The target is ribosome-recycling factor from Roiseflexus sp.

Target sequence: MVNDVLREAESRMKKATEALRNHLATIRTGRASPALVEHLHVEAYGATLPLNQLATITVPEPRLLVIQPFDANTVKAISKAIMNSELGITPTDDGRVIRLAIPQLTEARRKELTKLVRARVEESKIALRNIRREALEDLRDLEHEKMISEDEHRRAQEKLQELTDRFVRELDHIGATKEAEVMEI

Starting minibinder sequence: MSEKEFQMFAKIIYMLRHSEDSPDKQLPLLTHLIGRLHNLGQAAKDPDDKARYKELHDRATAVYFEVAAQ

A model of the two together, with the target as the first chain:
Amino acid sequence: MVNDVLREAESRMKKATEALRNHLATIRTGRASPALVEHLHVEAYGATLPLNQLATITVPEPRLLVIQPFDANTVKAISKAIMNSELGITPTDDGRVIRLAIPQLTEARRKELTKLVRARVEESKIALRNIRREALEDLRDLEHEKMISEDEHRRAQEKLQELTDRFVRELDHIGATKEAEVMEI
Amino acid sequence: MSEKEFQMFAKIIYMLRHSEDSPDKQLPLLTHLIGRLHNLGQAAKDPDDKARYKELHDRATAVYFEVAAQ
């Protein structure tokens, strides 16, 4: 009975943690990533093809994307697709390799994103507190109905607090990692 | 019987039905719960409350036999 309550609380806390990870993943930084361009639509060979079918995409430096087309004849088509995209970055090429310099975030944008990250982390902590509160209510109900002993209830409360503290630390870590990513670039 | 109390008993029955604990641990708890719900139903004065305790009693009894058959 106690383990059923604790497992449900842990499952819910894991889901809240993954929700934070997914929300923070939508916050773009100035760091280069192949994901920025890999599905970009390129007009080549009389068709519209995604960039990752036409080129190797690498990140040799944190703010540099390098695109190596499999066929040098597609360099201009790829460059044109990048220029016409919503990235807002002007590619440079040497006739064989295309380079994108990803601009740094402005100081104002960094502050704005830091506030957003902190707000998302706090929302997730509120969700954890609600999960803990509901689990505490379940444990009280179980003891009152003699489904668990007083000693089992006390030990379960201690385990529930340890569980909650672990997930709070995980949320803080996720937030701090994202804030560092934002401030680095 | 409040809606909150009904939902509390329904949740306990649900947890016993879906527990990973062995039948040796679950059956004594189900027996206690069945007796508890019977006594609450006998003590209740409102016919609607008696009917709700009987419904929960019947659910707990059904879960008892499900667990006992494992």
């Amino acid at each position: 009975m106690v383990n059923d309550v604790l497992r449900e609380a842990e499952s819910r806390m894991k889901k809240a943690t993954e929700a934070l990870r997914n929300h923070l993943a939508t916050i773009r930084t100035g760091r280069a990533s192949p994901a920025l361009v890999e599905h970009l639509h390129v007009e080549a060979y009389g068709a519209t093809l995604p960039l990752n079918q036409l080129a190797t995409i690498t990140v040799p430096e944190p703010r540099l994307l390098v695109i190596q087309p499999f066929d040098a004849n597609t360099v201009k088509a790829i460059s044109k697709a990048i220029m016409n995209s919503e990235l807002g970055i002007t590619p440079t090429d040497d006739g064989r390799v295309i380079r994108l310099a990803i601009p740094q975030l402005t100081e104002a944008r960094r502050k704005e994103l830091t506030k957003l990250v902190r707000a998302r982390v706090e929302e997730s902590k509120i969700a954890l507190r609600n999960i803990r509160r509901e689990a505490l209510e379940d444990l009280r109900d179980l003891e009152h109905e003699k489904m668990i002993s007083e000693d089992e209830h006390r030990r379960a409360q201690e385990k529930l607090q340890e569980l909650t503290d672990r997930f709070v630390r995980e949320l803080d870590h996720i937030g701090a990692t994202k804030e560092a990513e934002v401030m680095e670039i | 019987m409040s809606e909150k109390e009904f939902q509390m008993f329904a949740k306990i029955i649900y947890m016993l039905r879906h527990s990973e604990d062995s039948p040796d641990k679950q059956l004594p708890l189900l027996t206690h719960l069945i007796g508890r719900l019977h006594n609450l139903g006998q003590a209740a004065k409102d016919p609607d409350d008696k009917a709700r305790y009987k419904e929960l009693h019947d659910r707990a009894t059904a879960v008892y036999f499900e667990v006992a058959a494992q």

Every structure and binding outcome here comes from computational prediction, not from measurement.

## Mutant 1

We begin with M15L, which is expected to be a stronger binder and becomes the working design. Like methionine, leucine on the binder's first helix rests against target M1 and L142, while binder K11 gains a salt bridge to target E8. The less flexible leucine may settle the helix better.

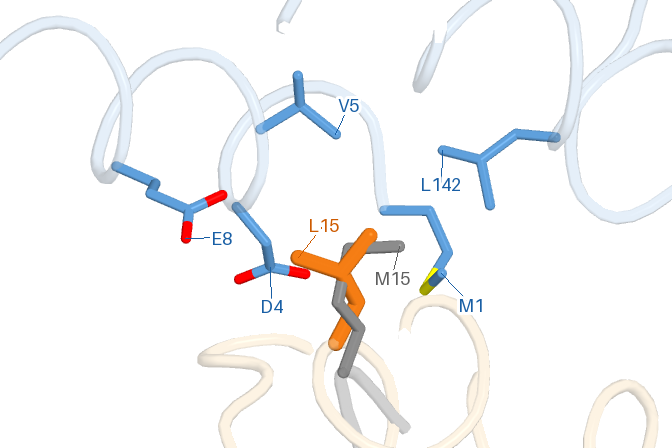
M15L near target M1, E8 and L142, with the old side chain gray, the new one orange and target residues blue. Throughout, dashed lines are the polar contacts of just the one model drawn; the text counts only contacts that most of the models share.

## Mutant 2

One position along, L16P is expected to be a far weaker binder. Leucine touches target M1, but with proline the binder cannot be placed reliably. Proline lacks a backbone NH and probably disrupts the helix.

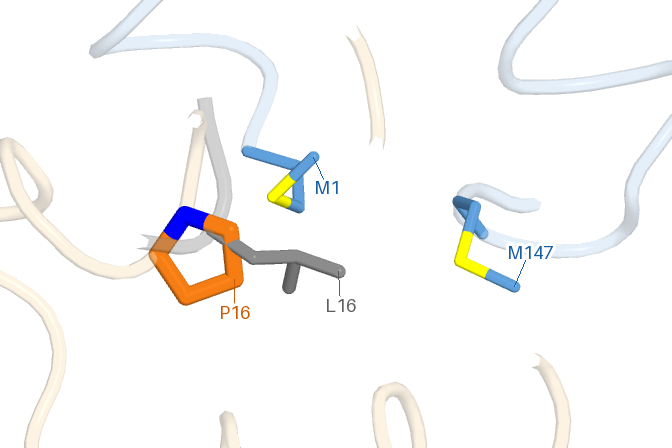
L16P overlaid on the working design's pose, beside target M1 and M147.

## Mutant 3

E20Y leaves predicted binding about the same, so we keep glutamate. In this loop, tyrosine preserves the backbone hydrogen bond to target D4 and the contact with R7. The lost salt bridge to R7 seems dispensable.

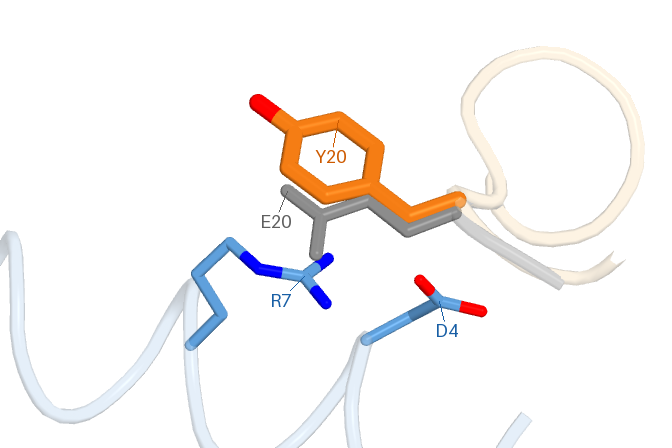
E20Y beside target D4 and R7.

## Mutant 4

With K11R+L15F we expect a stronger binder, and both mutations carry forward. Arginine keeps the salt bridges to target E8 and D138, though it no longer packs against D138. Phenylalanine leaves target L142 and spreads across M1, D4, V5, E8 and D138. Either mutation could account for the gain.

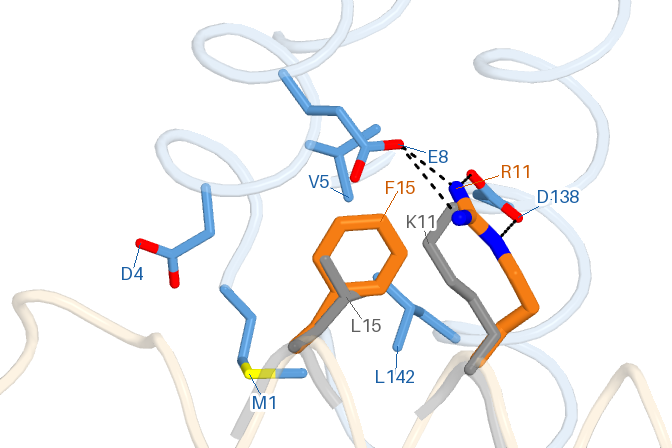
K11R+L15F with target M1, V5, E8 and D138.

## Mutant 5

I12M+F15R is expected to be a much weaker binder. On the first helix, methionine trades target M147 for M1 and D141. Arginine keeps phenylalanine's neighbors and forms salt bridges to target E8 and D138, but binder R11 loses its bridge to E8, and binder E20 its backbone hydrogen bond to target D4. The two arginines may be competing.

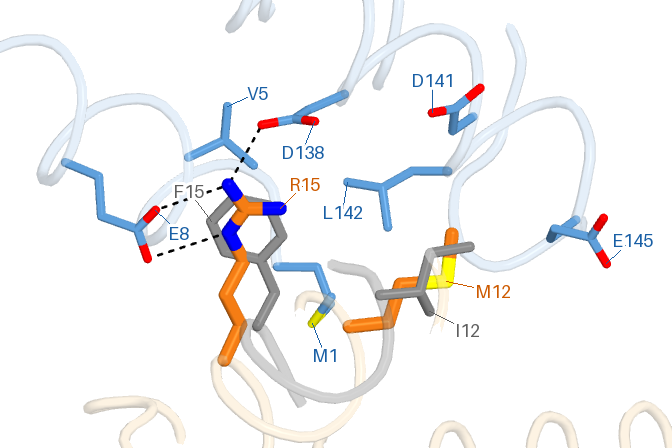
I12M+F15R among target M1, E8, D138 and L142.

## Mutant 6

F15K alone also gives a far weaker predicted binder. Lysine pairs with target E8 and D138, binder R11 shifts from target E8 to D141, and binder H32 loses target M147. A charge beside the nonpolar target M1 and V5 probably costs more than its salt bridges repay.

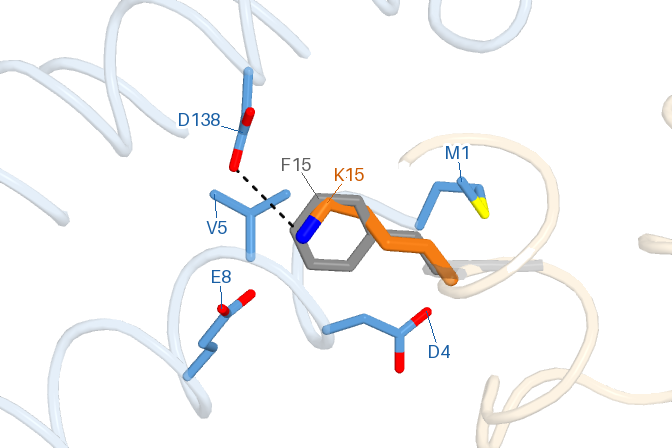
F15K with target M1, V5, E8 and D138.

## Mutant 7

We expect a weaker binder from M8K+D21K+L29M. Binder K8 adds a salt bridge to target E145, and M29, on the second helix, reaches target M1 as well as M147. However, loop position 21 gives up its hydrogen bond to the target's M1 backbone, and binder H32 leaves M147. These losses may outweigh the gains.

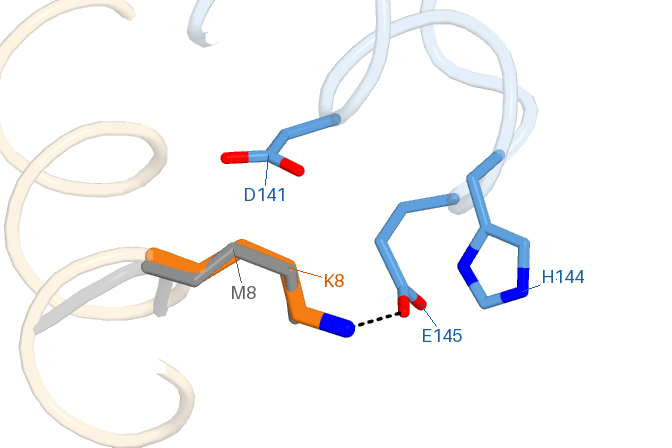
M8K beside target D141, H144 and E145.

## Mutant 8

L29E is expected to be a far weaker binder. Leucine lies against target M147, whereas the glutamate mutant finds no dependable binding position. Burying a charge against methionine is the likely problem.

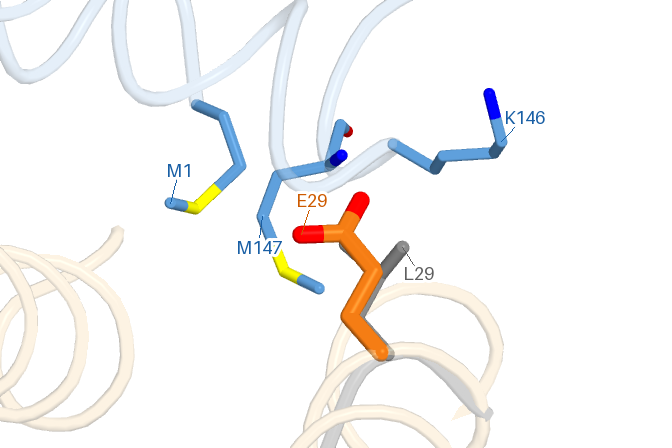
L29E overlaid on the working design's pose, near target M1, K146 and M147.

## Mutant 9

M8K+F15W+F65H is expected to be a stronger binder and becomes the working design. Lysine retains methionine's contacts with target D141 and E145 and adds a salt bridge to E145. Tryptophan covers the same residues as phenylalanine and hydrogen-bonds to target D138, while binder Y14 now leans on target E8. Position 65, on the third helix, has no lasting target contact before or after. We cannot single out one cause.

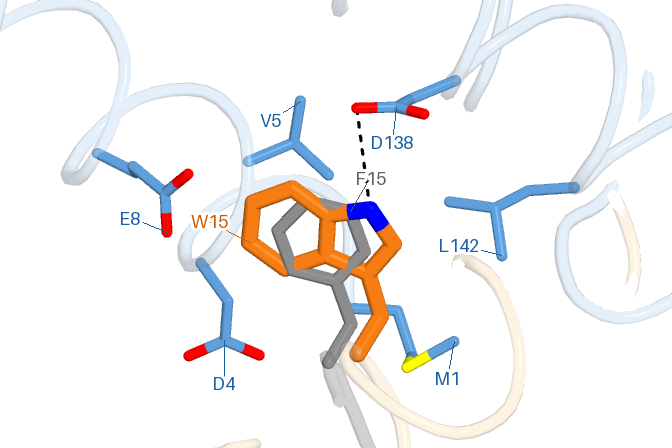
F15W among target M1, V5, E8 and D138.

## Mutant 10

Returning to leucine with W15L makes little difference to expected binding, and tryptophan stays. Leucine touches target M1, V5 and L142, giving up D4, E8 and D138. Binder Y14 loses target E8, while binder R11 settles against D138. Apparently a large ring is optional here.

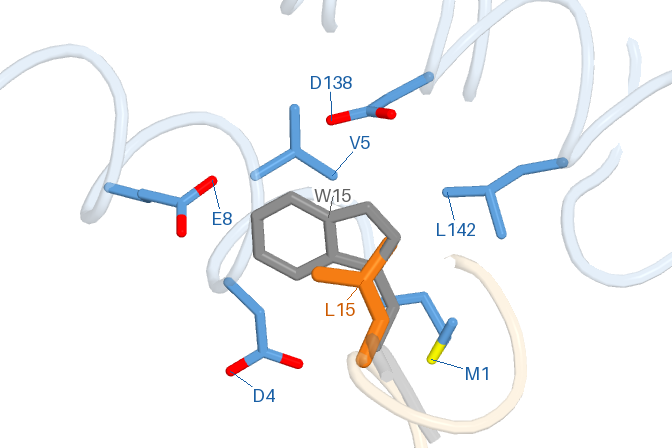
W15L with target M1, V5, D138 and L142.

## Mutant 11

The charge reversal E20K is expected to bind about equally well and is not kept. Lysine loses the salt bridge to target R7 but removes a negative charge near target D4. These effects may cancel, or the retained backbone hydrogen bond to D4 and packing against R7 may matter more.

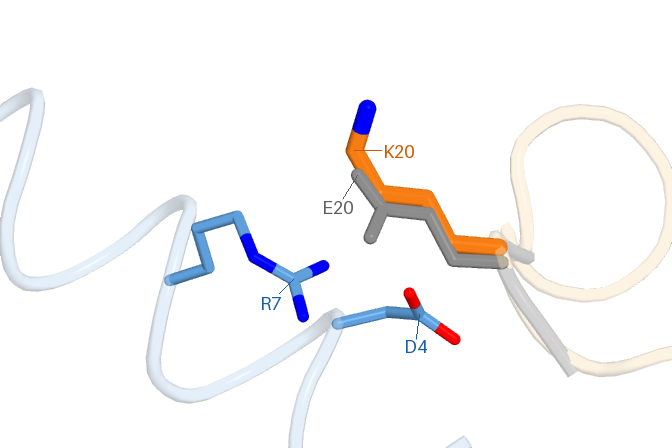
E20K beside target D4 and R7.

## Mutant 12

Predicted binding is essentially unchanged by Q26R, so glutamine remains. Neither side chain at this second-helix position consistently reaches the target. Binder E20 no longer sits close to target D4, with no evident benefit.

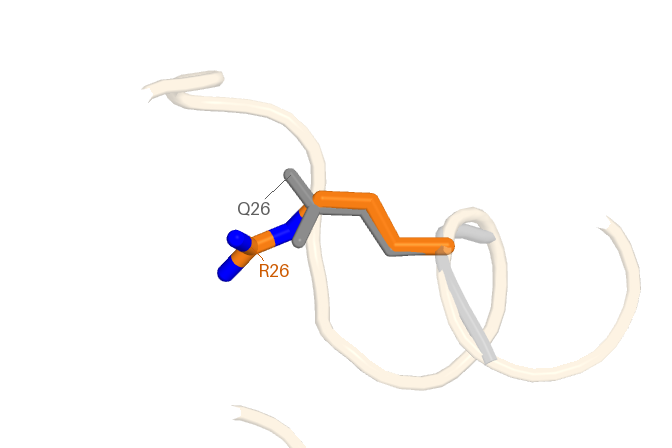
Q26R, with no target residue near enough to draw.

## Mutant 13

From R11P+H18N+D21N we expect a much weaker binder. It docks differently, and all three positions disengage. Gone are the salt bridges to target E8 and D138, a glancing contact with D4, and the hydrogen bond to M1. Proline within the first helix is a plausible cause, though it is not tested alone.

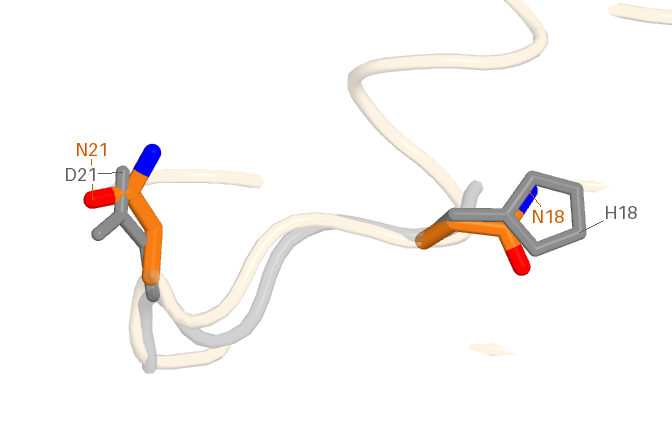
H18N+D21N, with the earlier binder overlaid on the mutant's pose.

## Mutant 14

I12V+L16P+H32Y is likewise expected to be a far weaker binder. It sits in another orientation, where these positions lose their hold on target M1, L142, E145 and M147. Given its effect alone, L16P could be enough to explain this.

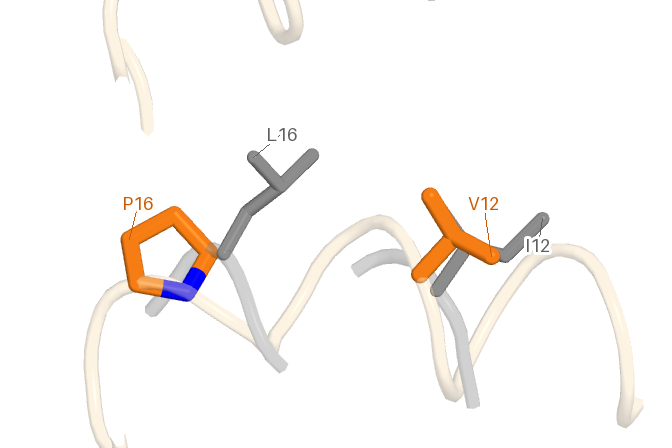
I12V+L16P, with the earlier binder superimposed on the mutant's pose.

## Mutant 15

For I12R+W15V+D21Y, the expectation is a much weaker binder. No reliable complex emerges, so we can only reason from the old contacts. Arginine would bring charge to target L142 and M147, valine would cover less surface than tryptophan, and tyrosine might break the hydrogen bond to target M1.

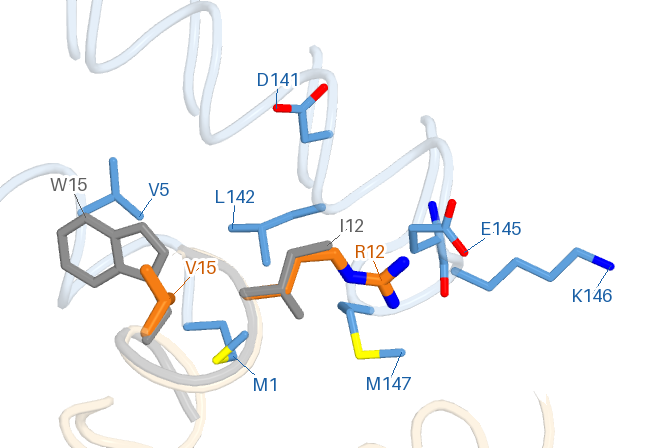
I12R+W15V overlaid on the working design's pose, near target M1, V5, L142 and M147.

## Mutant 16

F9K+D21F+R36H is expected to be a far weaker binder, too. In the working design, binder F9 and R36 engage target E145 from the first and second helices, and binder D21 holds the target's M1 backbone. The mutant's placement is too uncertain to show which change matters.

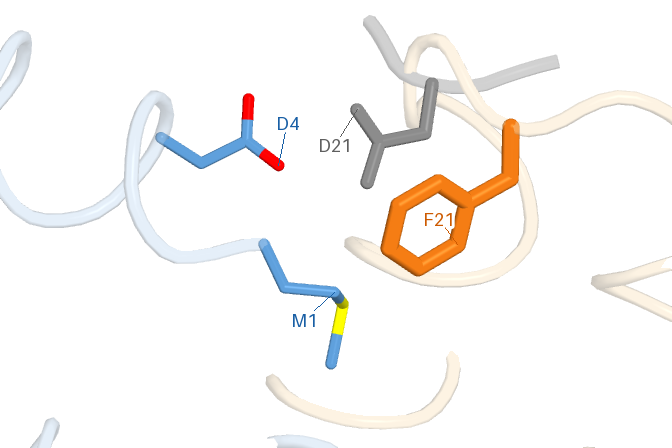
D21F beside target M1 and D4.

## Mutant 17

A weaker binder is expected from L29F+R36K. Phenylalanine still meets target M147, as binder L16 now does, and lysine keeps the salt bridge to target E145. Yet binder positions 8, 9 and 36 stop packing against E145, and binder I12 leaves target L142. The bulkier ring or the shorter lysine may disturb the fit.

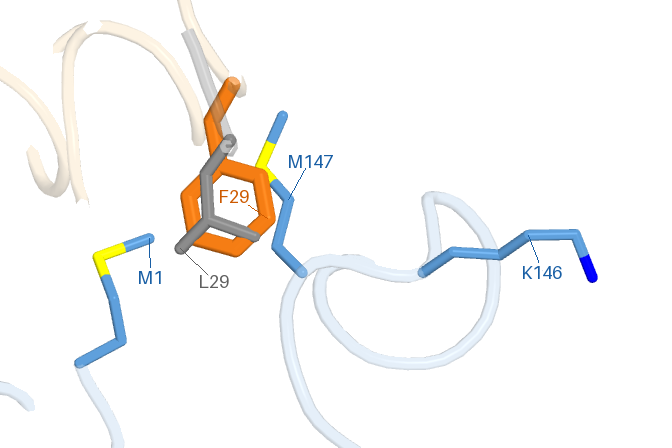
L29F near target M1, K146 and M147.

## Mutant 18

I12W+L33Y is expected to be a much weaker binder. Binder I12 nestles among target L142, E145 and M147, while binder L33, on the second helix, only grazes M147. With both enlarged, no convincing complex is predicted, perhaps because the rings lack room.

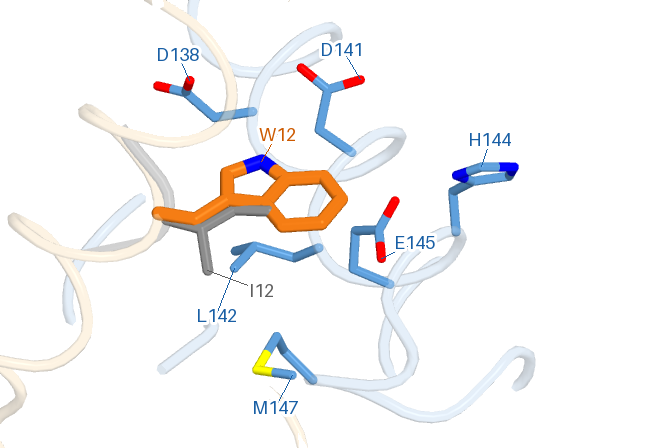
I12W overlaid on the working design's pose, among target L142, E145 and M147.

## What the target wants

The best design is mutant 9, which carries M8K+K11R+M15W+F65H relative to the starting design and is expected to be a far stronger binder than it.

Final sequence: MSEKEFQKFARIIYWLRHSEDSPDKQLPLLTHLIGRLHNLGQAAKDPDDKARYKELHDRATAVYHEVAAQ

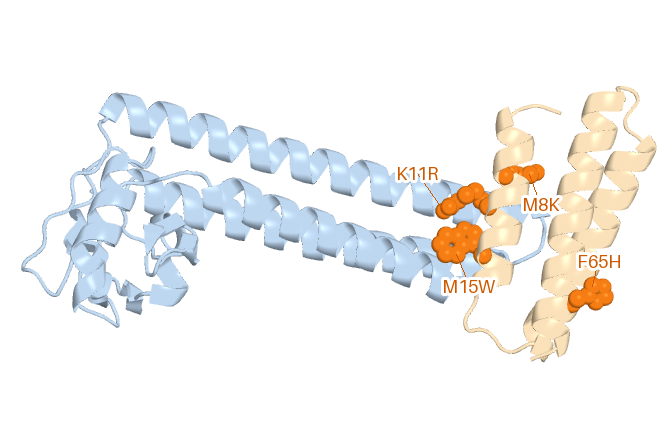
The final complex, with the target pale blue, the binder pale orange and side chains that differ from the start as orange spheres.

The predictions favor a nonpolar center, with binder I12, L16 and L29 covering target M1, L142 and M147, and binder H32 alongside. Medium-sized aliphatic side chains look safest at 12, 16 and 29, although position 12 is never changed alone. Position 15 suits a hydrophobic residue, with tryptophan and leucine about equal.

Around that center, they favor positive side chains facing the target's acids: binder R11 toward target E8 and D138, and binder K8 and R36 toward target E145, which binder F9 also touches. In the binder's loop, S19 and D21 hydrogen-bond to target D4 and M1, respectively. Keeping D21 seems prudent, since every mutant replacing it has weaker predicted binding, though each carries other mutations too. Binder positions 20 and 26 tolerate the substitutions tried.

The predictions argue against proline in the first helix, positive charge at 15, negative charge at 29 and, less certainly, extra bulk at 12, 29 or 33. Even a new salt bridge can accompany weaker predicted binding when its charge intrudes on a nonpolar patch.